# Nanobody variants against the putative hydrolase OB0413

The target was the putative metal-dependent hydrolase OB0413 from Oceanobacillus iheyensis: MDVRFPIGKLQVPEKVTIEDIHEWLKQIETYTNRLGETVNSLNDEELSKTYREGSWDIRQLVHHIADSQLNMYQRLKLALTDESPTVPAFDQEKWAIQPDTNLPVETSIKMLEGINERIVSLGYRLTEEQLDQSFVHQINGEISVASKVAKLAWHEEHHLAHIKIALSNNSGS

The starting binder was a nanobody (VHH): QLQLQESGPGLVKPSETLSLTCTVSGGSISSASYYWSWIRQPPGKGLEWIGHIRYRGSTLYNPSLENRVTISVDTSKNQFSLKLSSVTAADTAVYYCAREGFSYPRGFSFDYRGQGTLVTVSS

This is the structural model for those sequences.
């Protein structure tokens, strides 16, 4: 198993169906509770574990998940409200070391509760036409609404897998 | 241990409404991690997903059935229910209630399921 990609890389079907969207929304809808069940009872020693040498620790991973969901949610709404708007890249390494990442993981769990509920509500109302709307990422180019919903689901699960690997490591961080 | 038990009439007349209740014991229906699902198996055929409900009442239904299906939840009784209207002989099946949860690498699956109840549609 490659611990950097414990659930594999994101794979988006060439033609995304509404059924694909609904399956990803189910992952997002149940995610915040599943993440909370994994991390809410962890002490500071456990939160300091890493899934590989030099990686973020569990505390950083939880805050990163919330930061990423917020950013991607905003991009999703921009794609739906503007004609292919350009969005900036963000430097996730620099975000992960800001002082607010020292807060309890509960703060980011609370963020995710609201953000993921909004994503799910919006997502179940997407039309086939809206799936093809897009935004332009400064580095990655044009990204469709359909692809972004896939990324929203995958990215959360990707990092939950990292958290579970870190928790299974006895001081092997 | 979580247990699910179907209850309701085993015989329904054509054009009437099939109505089943699932009682959940040994755990709470009020969990944001799970879907509460109805599935059925017609004689000699595979399992068919009917739909699911979450504890706050939101539903998703199989498109082939959605015009005839209502799933509801009563968290105070730890129960959820199925109503299937305008039944025909094609609706004869063993009906199961199930809990649907997510885990890698499996994805969504039914981790607990009732014993099933045969519902026969006959005049």

The site was mostly helical, centred on the target's His22 to Glu37, with Glu117, Tyr124, Glu157 and the loop residues Pro6 and Ile7 around it. Numbering is sequential along each chain and follows no antibody scheme. All structures and binding effects described here were computed, and none was measured.

## 1. Y34W

Binder Tyr34, in CDR1, only grazed the target's Thr30. With tryptophan in its place, predicted affinity fell sharply. The variant had no reliable binding pose, a loss that so marginal a contact does not explain.

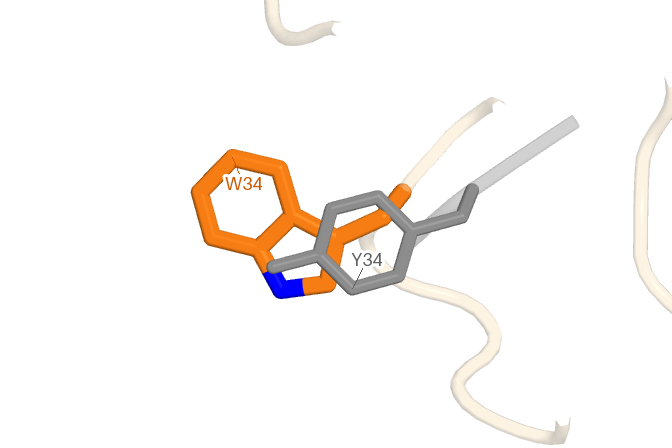
Y34W, with the old side chain in gray and the new in orange; target residues, blue in these close-ups, are too distant to appear here. Each close-up shows one of several predicted models, with close polar atoms joined by dashes; the text follows the consensus of the predictions, so the two can differ.

## 2. F108R

Phe108, in the binder's CDR3, lay against target Lys26 and Gln27. Mutating it to arginine brought a large fall in predicted affinity, and the complex could not be modelled with confidence. A positive charge beside Lys26 may have been a poor substitute for a nonpolar ring.

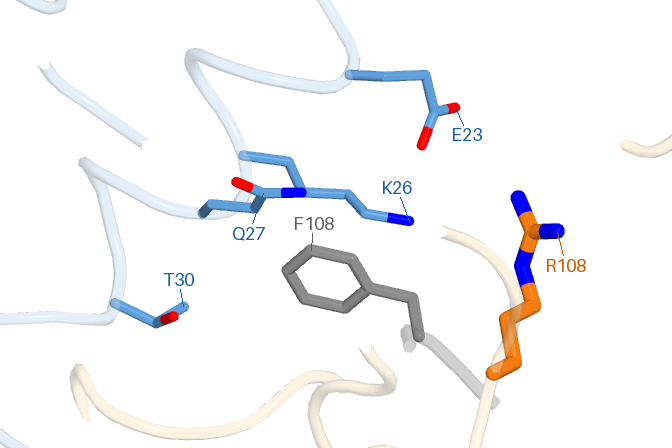
F108R beside target Glu23, Lys26, Gln27 and Thr30.

## 3. F108Y

This mutation added a hydroxyl to the same binder ring, next to target Lys26 and Gln27. Predicted affinity fell steeply, and no dependable pose emerged. The spot may lack the room or the hydrogen-bond partner that a hydroxyl needs. The starting sequence remained the working design.

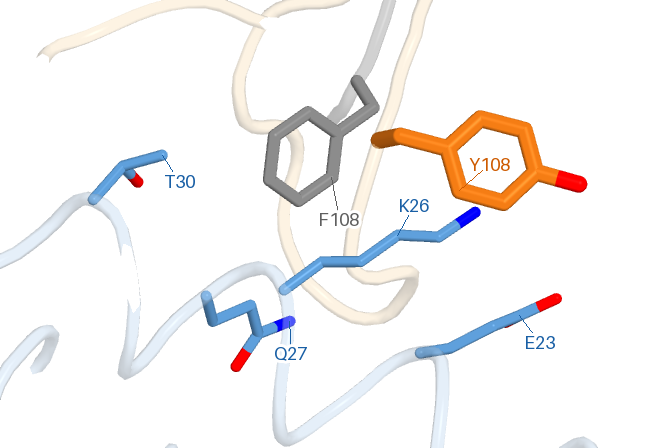
F108Y with target Glu23, Lys26, Gln27 and Thr30.

## 4. F102Y and Y104F

In CDR3, Phe102 rested on target Gln27, Arg34 and Glu157, while Tyr104 touched target Ile7. When the first gained a hydroxyl and the second lost one, predicted affinity rose, and the variant became the working design.

Tyr102 kept its neighbours and added a hydrogen bond to Gln27, and Phe104 stayed on Ile7. Each ring plausibly suited its surroundings better, polar at 102 and nonpolar at 104, but neither mutation can be credited separately.

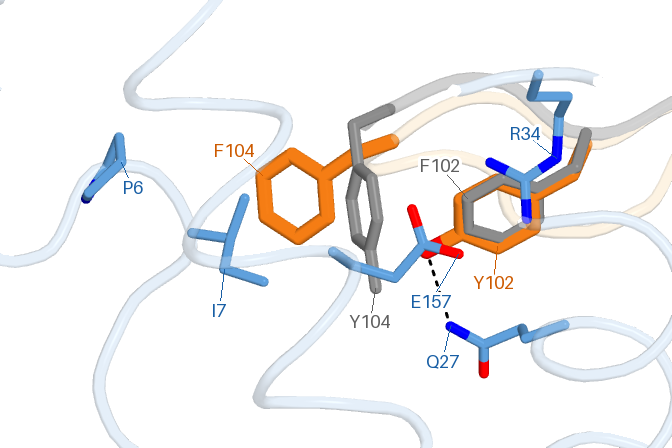
F102Y and Y104F with target Pro6, Ile7, Gln27, Arg34 and Glu157.

## 5. R54H

Arg54, in CDR2, leaned on the target's Glu29 and formed a salt bridge with it. Histidine here sent predicted affinity far down and left the binder's placement uncertain. Shorter than arginine and mostly neutral, it probably could not reach Glu29 well enough to replace the lost contact.

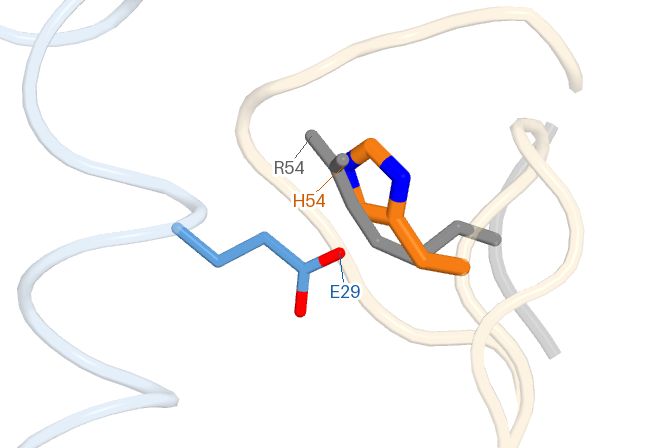
R54H beside target Glu29.

## 6. F108Q

In the working design, binder Phe108 contacted target Lys26, Gln27 and Thr30. A steep fall in predicted affinity followed its mutation to glutamine, with no convincing pose. Together with the arginine and tyrosine results, this suggested that the nonpolar portions of these target side chains favored a hydrophobic partner.

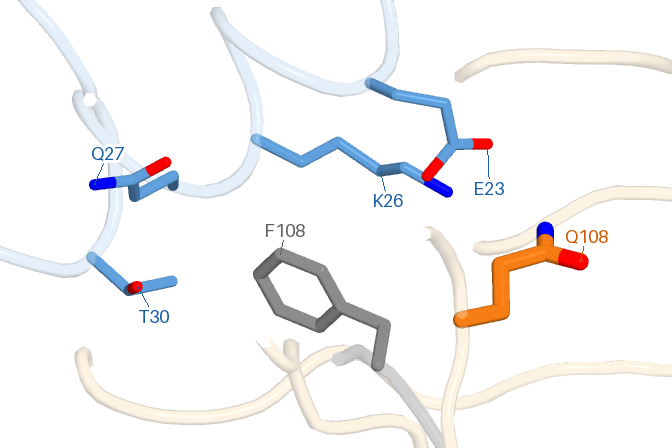
F108Q among target Glu23, Lys26, Gln27 and Thr30.

## 7. Y34D and F104Y

This variant put aspartate at binder Tyr34, which brushed target Thr30, and restored tyrosine at Phe104, which sat on target Ile7. Predicted affinity fell greatly, and the modelled pose was unreliable. Tyr104 had been accommodated in the starting design, so Y34D was the likelier cause, though it was not tested alone.

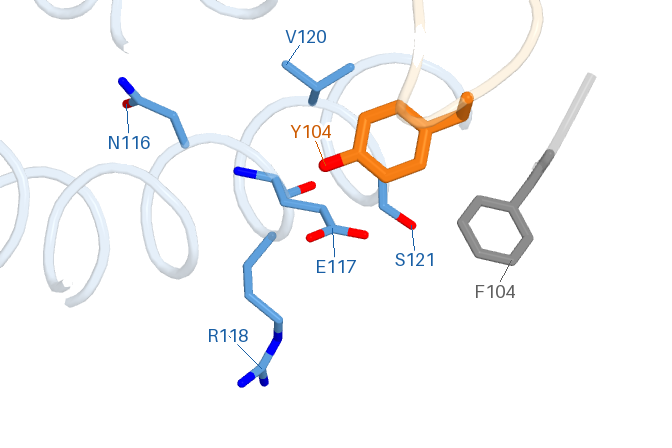
F104Y, with the old binder overlaid on the new pose, near target Asn116, Glu117, Arg118, Val120 and Ser121.

## 8. F104V

Valine replaced the binder's Phe104 ring at target Ile7. Predicted affinity fell, so phenylalanine was kept. Val104 still touched Ile7, but a hydrogen bond between binder Ser33 and target Glu37 disappeared. The smaller side chain may have covered Ile7 less fully and let the binder shift.

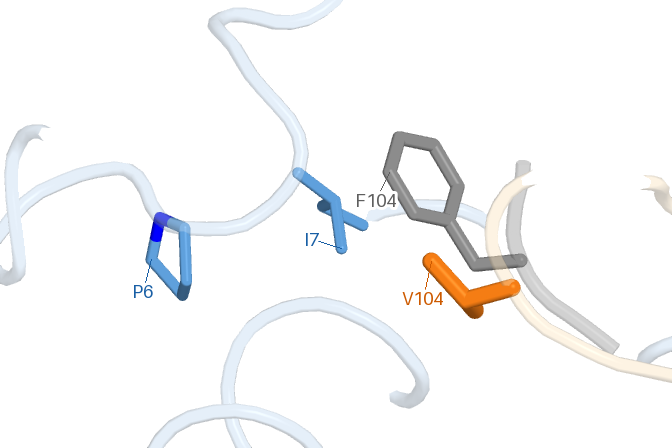
F104V next to target Pro6 and Ile7.

## 9. R54Y

Binder Arg54, with its packing and salt bridge to target Glu29, was mutated to tyrosine. Predicted affinity rose, and R54Y joined the working design.

Tyr54 lay against Glu29 and hydrogen-bonded to its backbone, while binder Leu60 gained contact with target His22. The positive charge was apparently dispensable when a long, fairly rigid side chain supplied both packing and a hydrogen-bond donor.

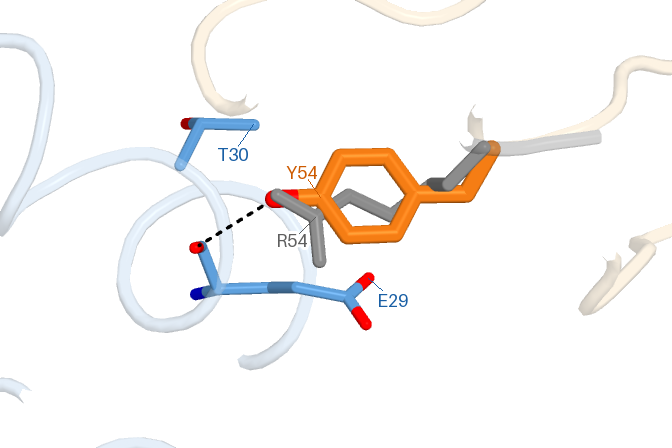
R54Y with target Glu29 and Thr30.

## 10. L60Y

Leu60, in CDR2, now rested on the target's His22. Tyrosine at this position lowered predicted affinity and was not carried forward. Tyr60 kept the packing and even added a hydrogen bond to His22, so the contacts do not account for the fall.

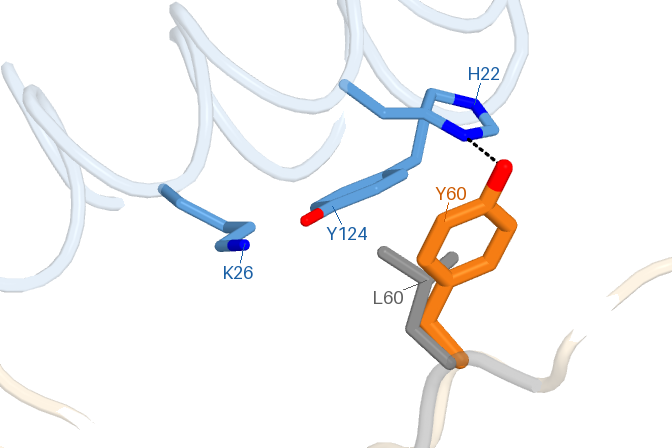
L60Y near target His22, Lys26 and Tyr124.

## 11. E100D

Glu100, in CDR3, formed a salt bridge with target Lys26. Aspartate kept the charge on a side chain one methylene shorter. The fall in predicted affinity was large, and the binder could not be placed confidently. The salt bridge probably depended on glutamate's full reach.

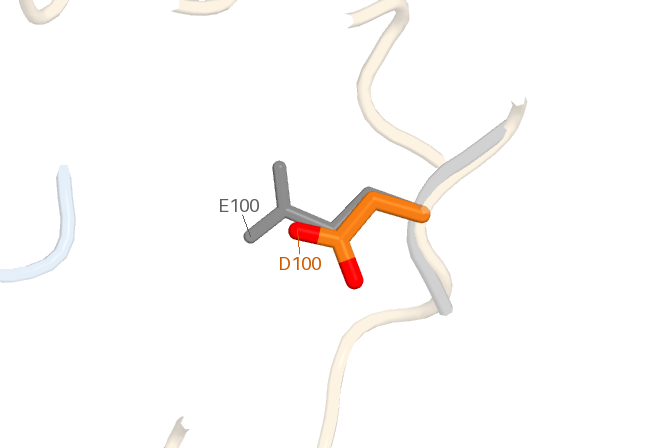
E100D, with the old binder overlaid on the new pose and no target residue near enough to draw.

## 12. F104N

Binder Phe104, the partner of target Ile7, became asparagine. Predicted affinity dropped sharply, leaving no trustworthy pose. A small polar amide is a poor match for isoleucine, which may explain why it cost more than the nonpolar valine had.

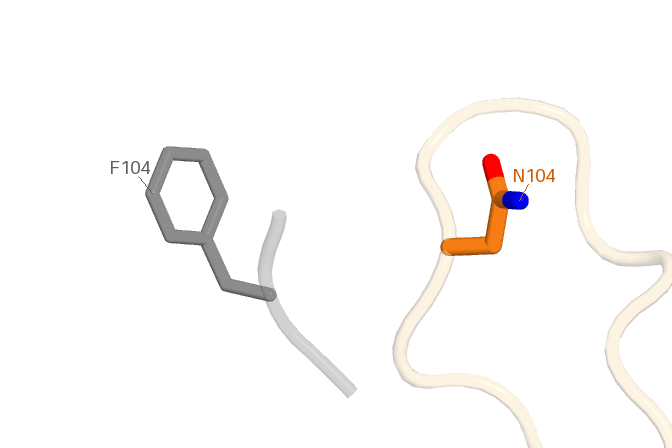
F104N, with the old binder superposed on the new pose and no target residue within drawing distance.

## 13. A32G

Ala32, in CDR1, sat against target Asn33, and glycine removed its methyl group. The result was a rise in predicted affinity, and the working design took on the mutation.

Gly32 only skimmed target Glu29, Thr30 and Asn33. Binder Ser33 lost its hydrogen bond to Asn33, while binder Ser58 gained one to Glu29. Less bulk or greater backbone freedom may have let the loops settle differently on the helix.

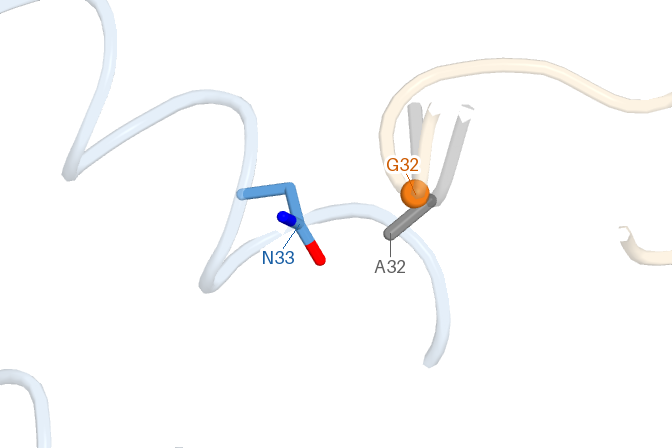
A32G beside target Asn33.

## 14. Y54K and Y102K

Lysine replaced both binder Tyr54, which engaged target Glu29, and binder Tyr102, which met target Gln27, Arg34 and Glu157. Predicted affinity fell far below that of the working design, with no credible pose. Flexible lysines probably could not reproduce the ring packing despite the nearby glutamates, but the share of each mutation was unresolved.

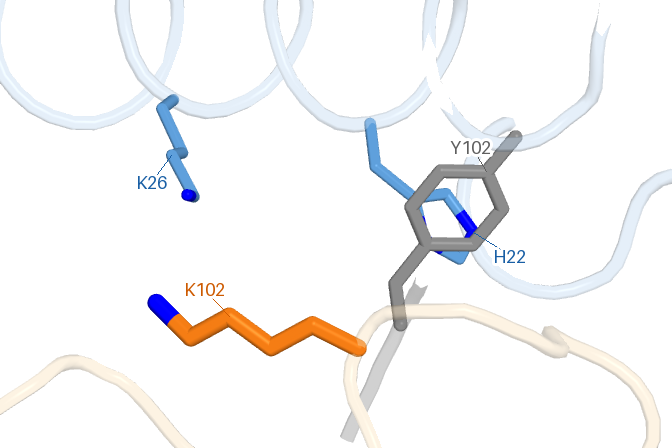
Y102K, with the old binder overlaid on the new pose, near target His22 and Lys26.

## 15. Y54A

Alanine removed the ring and hydroxyl through which binder Tyr54 contacted target Glu29. This caused a large fall in predicted affinity, and the complex was no longer modelled reliably. As with histidine, the side chain was probably too short to engage Glu29.

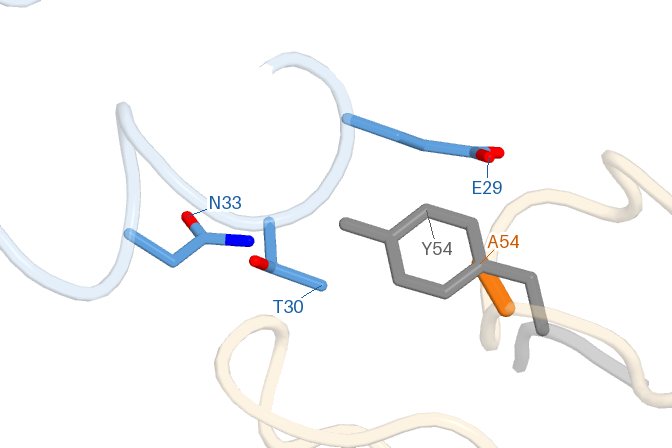
Y54A with target Glu29, Thr30 and Asn33.

## The best design

Variant 13 ranked highest: QLQLQESGPGLVKPSETLSLTCTVSGGSISSGSYYWSWIRQPPGKGLEWIGHIYYRGSTLYNPSLENRVTISVDTSKNQFSLKLSSVTAADTAVYYCAREGYSFPRGFSFDYRGQGTLVTVSS

It carried A32G, R54Y, F102Y and Y104F. Its predicted affinity was far above that of the starting design, and its interface was modelled with confidence.

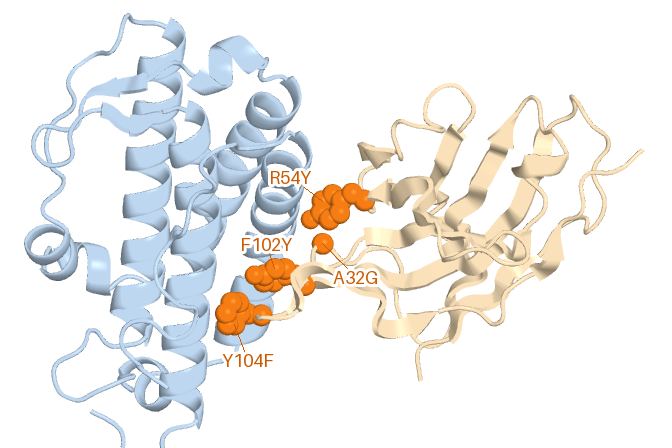
The final complex, with the target in pale blue, the binder in pale orange and the side chains that differ from the start as orange spheres.

## What this target wants from a binder

The predictions favored a binder built around target Lys26, Gln27 and Glu29. Lys26 paired with binder Glu100, where the shorter aspartate was strongly disfavored. Binder Phe108 covered Lys26 and Gln27, and every more polar replacement tried there, even tyrosine, fared far worse. Binder Tyr102 hydrogen-bonded to Gln27 and lay against target Arg34 and Glu157, while Phe104 covered target Ile7. These two came in together, but single mutations at 104 ranked phenylalanine above valine and far above asparagine.

Target Glu29 was best served by a long side chain with a hydrogen-bond donor at binder position 54, with tyrosine ahead of arginine. Binder Tyr35 and Ser58 also hydrogen-bonded to Glu29. Elsewhere, binder Ser33 bonded to target Glu37, His52 rested on target Lys26, and Arg56 formed a salt bridge with target Glu117. Ser33, Tyr35, His52, Arg56 and Ser58 were never varied, so their importance was untested.

The predictions also preferred glycine to alanine at binder position 32, preferred leucine to tyrosine at 60, and favored leaving Tyr34 alone despite its faint contact. They argued against shortening the side chains at 54 and 100, giving up the rings at 104 and 108, or placing lysines at 54 and 102 together.